The target is a nuclear transport factor 2 family protein from Mycobacteriales.

Target sequence: MTSTDSPRVAVARAYLESLISHEPSAVRLTADAMRFENGERLGSSGPEILESLATGEQYKPLREIRDLRWHEWDSNVVARYLLDLETPEAVIATIRITEHFLIPDDAIAAITVVFEPFDGSGD

Starting nanobody, numbered sequentially along the chain: QVQLQESGGGLVEAGGSLRLSCLGSGLISSLLSTGWFRQAPGKEREFVASIETGSGRKNYADSVKGRFTISRDNAKNTVYLQMSSLKPEDTAVYYCAGLLRITEWVWGQGTQVTVSS

Computed backbone of the complex, before any changes:
């Protein structure tokens, strides 16, 4: 257990952990939370986003978050990390993620994800 | 949006070779990864091979390592699967697939590969 996270980082970390665990009970989202990937809206409510974390088929191949780093200022939390997608036999892709969380108080109001192919260069 | 079309499937004797092609209608370089999956009758779709767009890293299922080779030709907007030392258990519909974003795949319509003993 790490207790060194700020309160907002802890809220964002709970979201990231649920991507792998598919157990979103600790995830706090506002009722009108929004989610975007590369500029496209993909989620338009907290309940909708929570349901996708728990049961979404798209999250099942996610295996591991690596090289996670945080930046925080005011109500903003940014995570940068590598995400492995895999089958039981092999990693099938590694993706570099930059993910912004807007946390005005104690729950996530907006998530913006930008991802790009990982080029294999050092971290 | 990228659309994917497979070709090169067919009937081949055990021990033989085939090359499958996956042609994109939009740039395959806009995908995070491109690869091949297969589905035999009555079985779930399974991963075969992939090539990552940025790194060029090639990934293979254990069942095909040493026998199949994935490659990419950006000038032809095409990804290839060279299959060698084919076995009857390789019989399946082979699908080209591309990772558009973390949670979204685009799929081709599939090409049948049948390996006779």

Every structure and binding verdict here is computed, with no measurements behind it.

## Mutant 1: positions 50 and 102

The thing to know about p.Ser50Lys + p.Ile102Lys is that it is predicted to weaken the interaction with the target. It puts positive charges into the binder's CDR2 and CDR3 loops. Neither this mutant nor the starting design has a reliably modelled placement on the target, so contacts offer no explanation. The starting design stays.

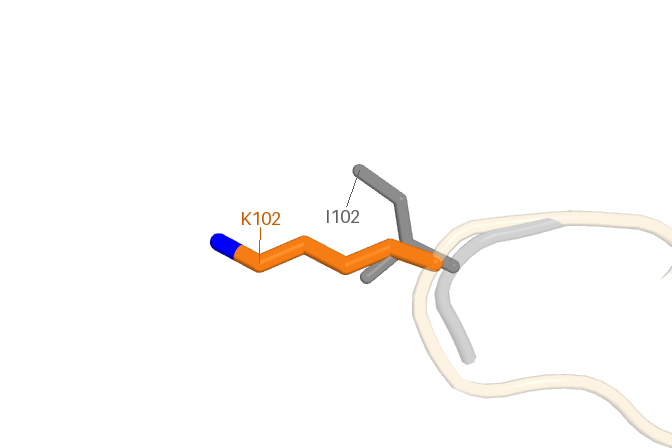
p.Ile102Lys with the old binder overlaid on the new pose, the old side chain gray and the new orange; target residues, blue in close-ups, are too distant to appear. Each close-up shows one of several predicted models, with close polar atoms joined by dashes; the text follows the consensus of the predictions, so the two can differ.

## Mutant 2: position 57

Judged against the best design so far, p.Arg57Ile confers diminished predicted binding. A charged CDR2 side chain becomes a branched hydrocarbon, but the docking is too uncertain to say why that hurts. It is dropped.

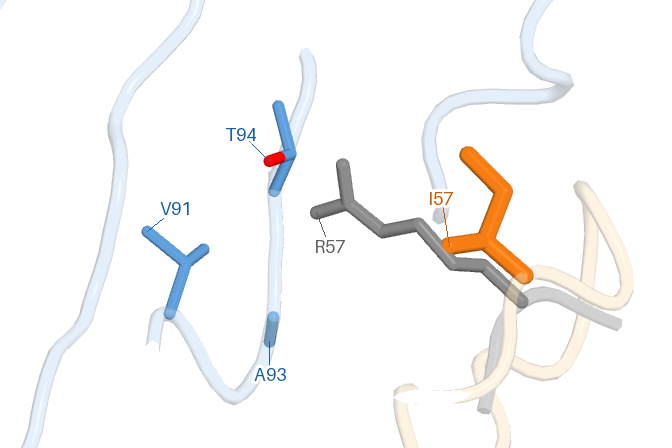
p.Arg57Ile with target Val91, Ala93 and Thr94.

## Mutant 3: positions 52 and 55

Put simply, p.Glu52Leu + p.Ser55Tyr is expected to make this binder stick less tightly. CDR2 loses an acid and gains hydrophobic bulk. With no trustworthy pose and two simultaneous changes, the cause is unclear, and neither is kept.

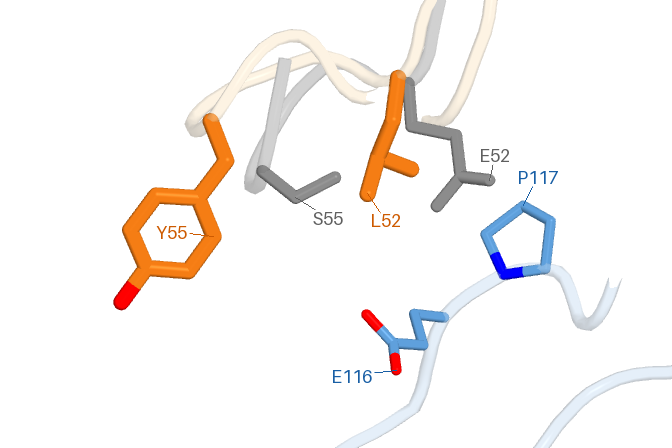
p.Glu52Leu + p.Ser55Tyr with target Glu116 and Pro117, the old binder overlaid on the new pose.

## Mutant 4: position 105

According to the structural model, p.Trp105Tyr leaves binding about the same. This CDR3 position stays aromatic with a smaller ring system, and the binder's placement remains unresolved. Trp105 is retained.

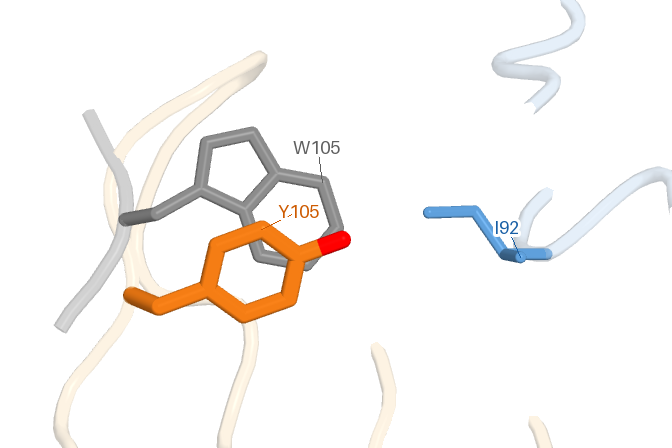
p.Trp105Tyr with target Ile92.

## Mutant 5: position 102

Think of p.Ile102Val as a neutral substitution for predicted binding. Valine keeps the branched, nonpolar character of this CDR3 residue with one carbon fewer. There are still no dependable contacts, and Ile102 stays.

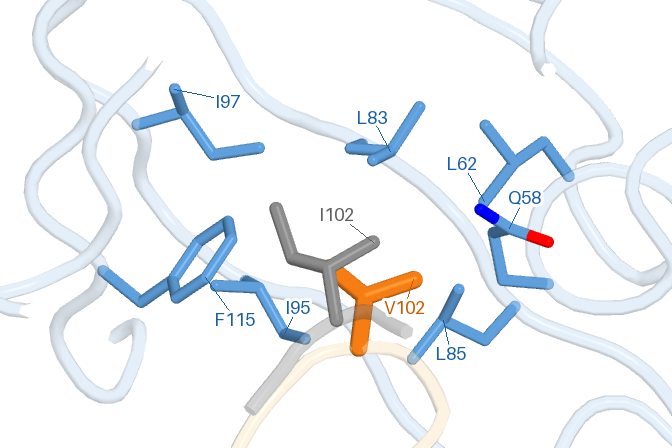
p.Ile102Val with target residues including Leu62, Ile95 and Phe115.

## Mutant 6: position 103

The thing to know about p.Thr103Ile is that it leaves the modelled interaction essentially alone. Removing this CDR3 hydroxyl in favor of more hydrocarbon does not settle the binder onto a site, and the change is not kept.

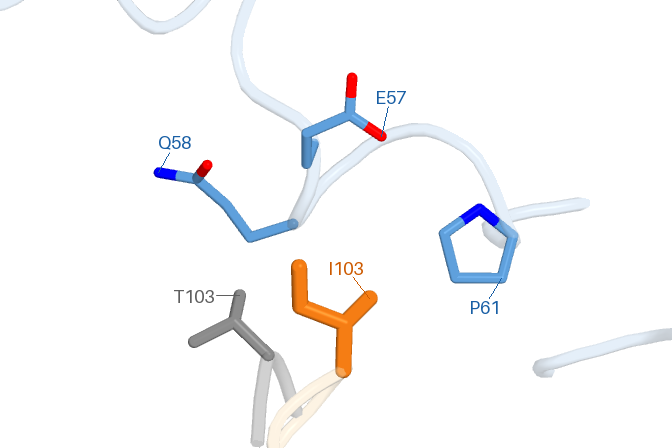
p.Thr103Ile with target Glu57, Gln58 and Pro61, the old binder overlaid on the new pose.

## Mutant 7: positions 32 and 102

Compared with the best design so far, p.Leu32Ser + p.Ile102Val confers diminished predicted binding. The valine alone was neutral, so suspicion falls on the loss of the hydrophobic leucine from CDR1, though the pose is too doubtful to show a mechanism. Both are discarded.

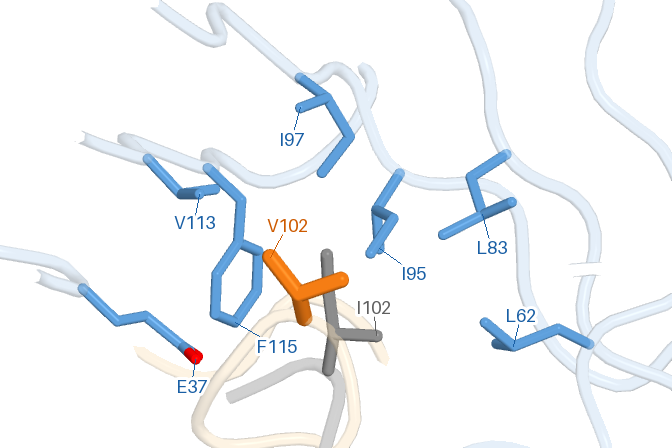
p.Ile102Val with target residues including Glu37, Ile95 and Phe115.

## Mutant 8: positions 57 and 101

Put simply, p.Arg57Tyr + p.Arg101Lys is predicted to make this binder stick less tightly. CDR2 loses a positive charge, while CDR3 keeps one with fewer hydrogen-bond donors. No reliable contacts separate the two effects, and both arginines stay.

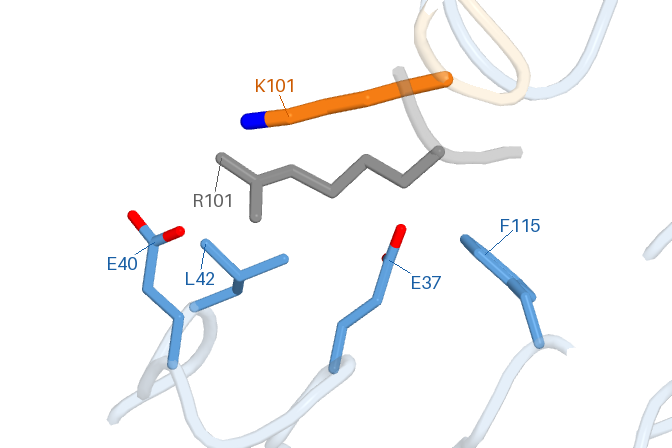
p.Arg101Lys with target Glu37, Glu40, Leu42 and Phe115.

## Mutant 9: position 99

According to the structural model, p.Leu99Pro leaves binding roughly unaffected. Proline restricts the backbone near the start of CDR3, yet the placement remains uncertain. The starting sequence is still the best design so far.

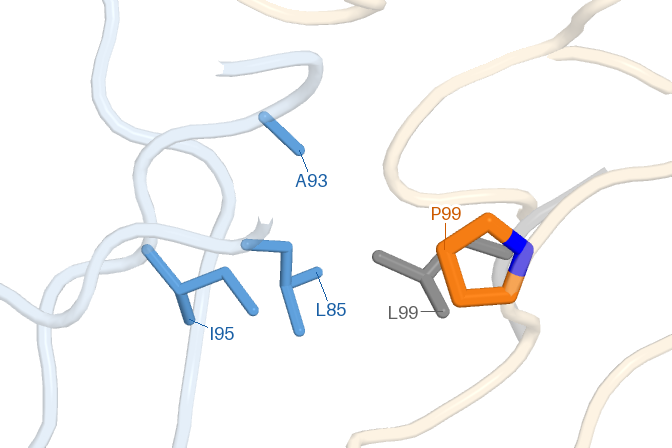
p.Leu99Pro with target Leu85, Ala93 and Ile95.

## Mutant 10: position 33

Think of p.Ser33Phe as a large upgrade to predicted binding. With serine at this CDR1 position, the binder has no convincing placement. With phenylalanine it has one, and the ring lies against Ile92 and Ala93 on a strand of the target.

Those nonpolar side chains offer a serine hydroxyl little, whereas an aromatic ring can shield them from water. That probably gives the binder an anchor. Phe33 is carried forward.

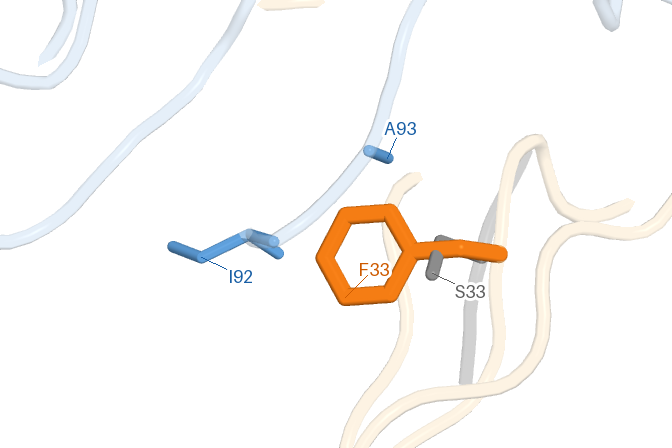
p.Ser33Phe with target Ile92 and Ala93.

## Mutant 11: position 59

The thing to know about p.Asn59Arg is that it weakens the predicted interaction. In CDR2, Asn59 touches target Val91 and hydrogen-bonds to the backbone of target Ile92. Arginine gives up that bond, stretches along target Val91, Ile92 and Ala93, and bonds to target Thr94.

Meanwhile, binder Arg57 trades its own bond to Thr94 for a salt bridge with target Asp123. Binder Arg101 loses its salt bridge to target Glu37, and binder Thr103 leaves target Leu42. The new contacts apparently fail to repay these losses, so Asn59 stays.

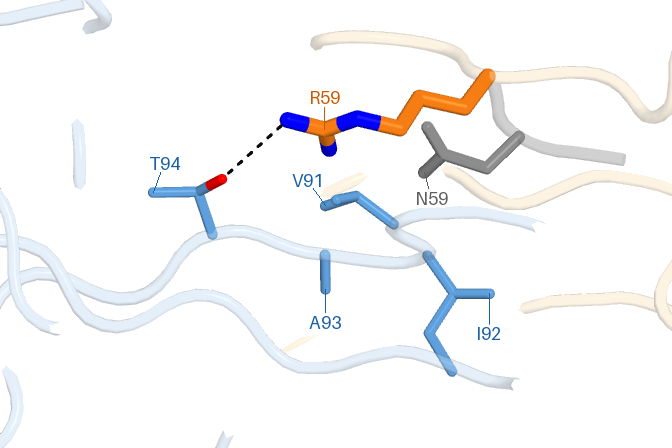
p.Asn59Arg with target Val91, Ile92, Ala93 and Thr94.

## Mutant 12: positions 102 and 103

Judged against the best design so far, p.Ile102Val + p.Thr103Met confers no real change in predicted binding. Binder Ile102 rests against target Leu62 and Phe115, whereas valine only grazes target Glu37 and Glu40. Binder Thr103 hydrogen-bonds to Glu37 and also touches target Leu42 and Gln58, whereas methionine lies against Phe115.

Binder Arg101 loses its salt bridges to both glutamates but gains a backbone hydrogen bond to target Asn38 and contact with target Pro117. CDR3 seems to find a different, comparable arrangement. Neither substitution is kept.

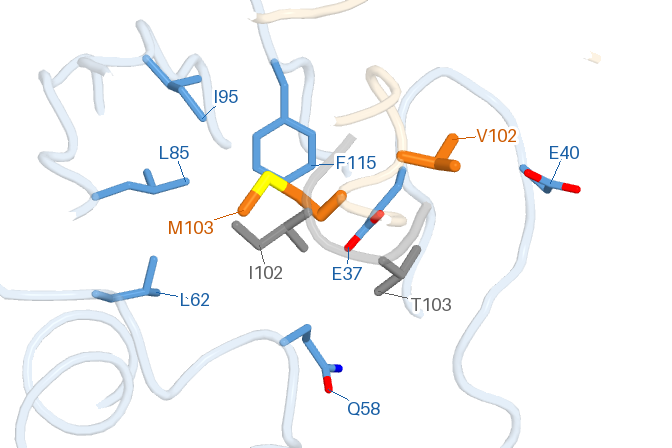
p.Ile102Val + p.Thr103Met with target residues including Glu37, Glu40, Leu62 and Phe115.

## Mutant 13: position 103

Put simply, p.Thr103Ser is predicted to make this binder stick much more tightly. Serine keeps the hydrogen bond to target Glu37 and adds a backbone hydrogen bond to the same residue, while giving up threonine's snug contact with target Glu37, Leu42 and Gln58.

A plausible reading is that dropping the methyl group lets the loop approach Glu37 with better geometry. The bulkier, nonpolar isoleucine and methionine brought no gain in their mutants, which fits. Ser103 joins Phe33 in the best design so far.

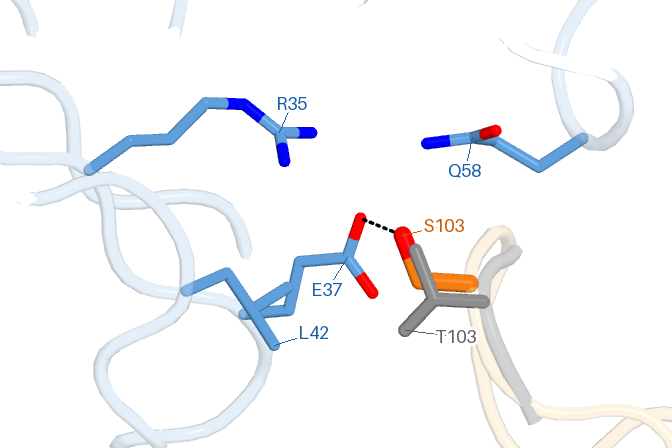
p.Thr103Ser with target Arg35, Glu37, Leu42 and Gln58.

## Mutant 14: position 102

According to the structural model, p.Ile102His sharply decreases binding. Isoleucine's contacts with target Leu62 and Phe115 disappear, and histidine merely brushes target Glu37, Glu40 and Leu42. Binder Arg101 again exchanges its salt bridges for contacts with target Asn38 and Pro117.

Mutant 12 tolerated a similar shift, but there methionine covered Phe115. The likely problem is that a polar ring is a poor replacement on this hydrophobic patch. Ile102 stays.

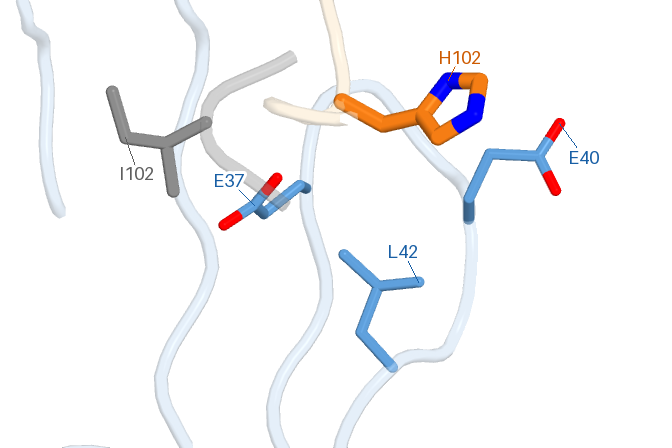
p.Ile102His with target Glu37, Glu40 and Leu42, the old binder overlaid on the new pose.

## Mutant 15: position 53

Think of p.Thr53Tyr as a major downgrade to predicted binding. In CDR2, Thr53 sits against target Pro117, while tyrosine finds no consistent partner. The ring may be too large for the spot, though one lost contact hardly explains so big a drop. It is rejected.

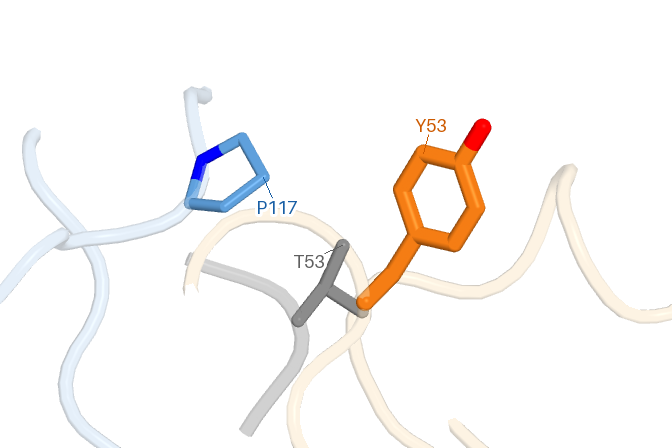
p.Thr53Tyr with target Pro117.

## Mutant 16: position 52

The thing to know about p.Glu52Tyr is that it greatly weakens the predicted interaction. Binder Glu52 lies against target Ala93 and hydrogen-bonds to the backbone of target Thr94. With tyrosine, the binder can no longer be placed reliably.

A carboxylate is well suited to accepting a backbone hydrogen bond, and a bulky ring probably cannot reproduce that fit. Leucine here was also part of a weaker mutant. Glu52 stays.

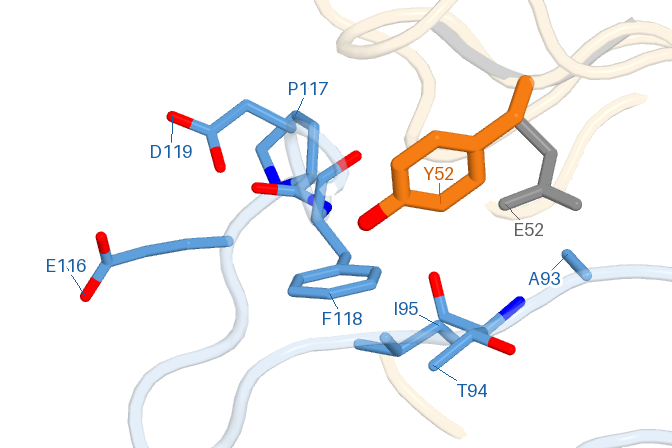
p.Glu52Tyr overlaid on the earlier design's pose, with target residues including Ala93, Thr94 and Pro117.

## Mutant 17: positions 32 and 102

Against the best design so far, p.Leu32Ala + p.Ile102Val confers greatly diminished predicted binding. Binder Leu32 spans target Ile95, Phe115, Glu116 and Pro117, but alanine reaches only Ile95 and Phe115. Val102 leaves target Leu62, keeps Phe115, meets target Tyr59 and Leu83, and makes a backbone hydrogen bond to target Glu37.

Binder Phe33, Ser103 and Trp105 pick up contacts. However, binder Arg57 loses its bond to target Thr94, and binder Arg101 loses both its Glu37 salt bridge and its contact with Phe115. Both mutants that shrink Leu32 fare worse, so that is the likelier culprit, although valine was never tested alone on this background. Neither is kept.

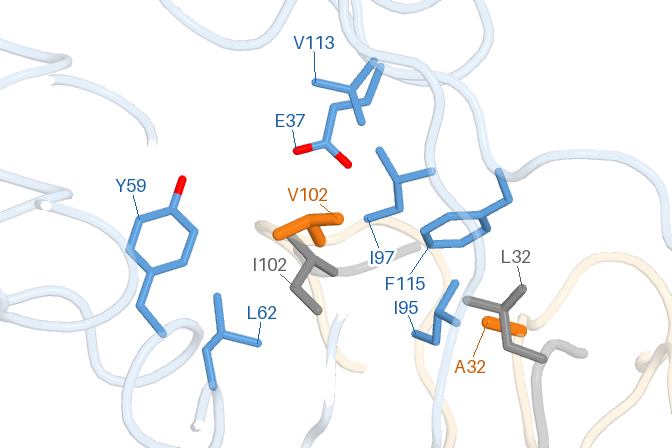
p.Leu32Ala + p.Ile102Val with target residues including Glu37, Tyr59, Ile95 and Phe115.

## Mutant 18: positions 59 and 99

Put simply, p.Asn59Tyr + p.Leu99Phe is expected to make this binder stick more tightly. Binder Tyr59 gives up asparagine's bond to the target Ile92 backbone and lies along target Val91, Ile92 and Ala93. Phe99 makes full contact with target Leu85 and Ile95, which leucine only skimmed.

Binder Phe33 now also reaches Leu85 and Ile95, and binder Ile102 gains target Gln58. Binder Thr53 leaves target Pro117, and binder Arg57 loses its bond to target Thr94. Better aromatic coverage of the hydrophobic strands probably outweighs those losses. Arginine at 59 touched the same stretch without benefit, so reach alone seems insufficient. Neither substitution can be credited separately, and both are kept.

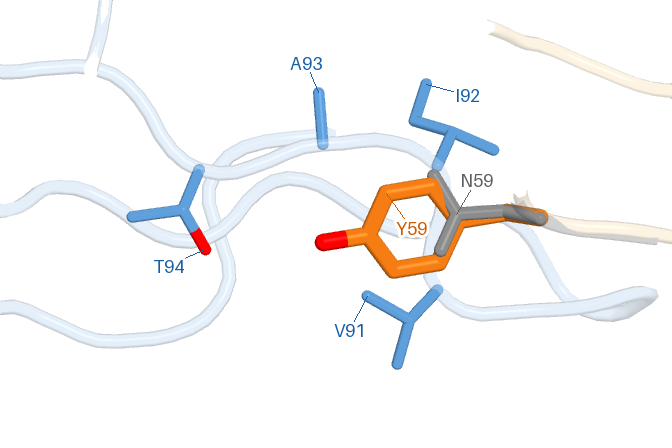
p.Asn59Tyr with target Val91, Ile92, Ala93 and Thr94.

## The resulting design

The best design overall carries p.Ser33Phe + p.Asn59Tyr + p.Leu99Phe + p.Thr103Ser. It has a confidently modelled interface and far better predicted binding than the start.

Final sequence: QVQLQESGGGLVEAGGSLRLSCLGSGLISSLLFTGWFRQAPGKEREFVASIETGSGRKYYADSVKGRFTISRDNAKNTVYLQMSSLKPEDTAVYYCAGFLRISEWVWGQGTQVTVSS

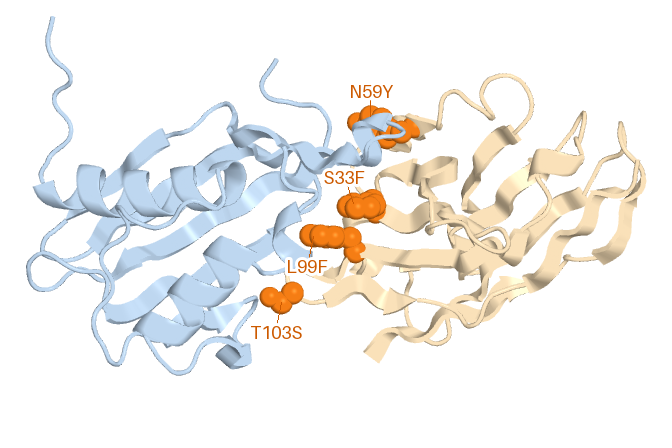
The whole final complex, with the target pale blue, the binder pale orange and side chains that differ from the start as orange spheres.

## What this target wants

The predictions favor hydrophobic coverage of target Leu85, Val91 through Ala93, Ile95 and Phe115. On the binder, Phe33 has the clearest support, followed by Tyr59 and Phe99 as a pair. Binder Leu32 and Ile102 supply aliphatic bulk against target Phe115, while binder Trp105 and framework Phe47 both meet target Ile92.

Around that core, the models favor well-placed polar groups. Binder Ser50 and Glu52 bond to the target backbone at Ile92 and Thr94, and binder Ser55 pairs backbone to backbone with target Phe118. Facing target Glu37, a small hydroxyl at binder position 103 does best. Binder Arg101 bridges target Glu37 and Glu40, though one rearranged mutant loses those bridges without a net cost.

The predictions argue against shrinking binder Leu32, putting tyrosine at 52 or 53, arginine at 59, or a polar or charged residue at 102. Binder Glu46 and Glu104 remain close to like charges on target Glu89 and Glu40, respectively, and whether relieving that would help is untested.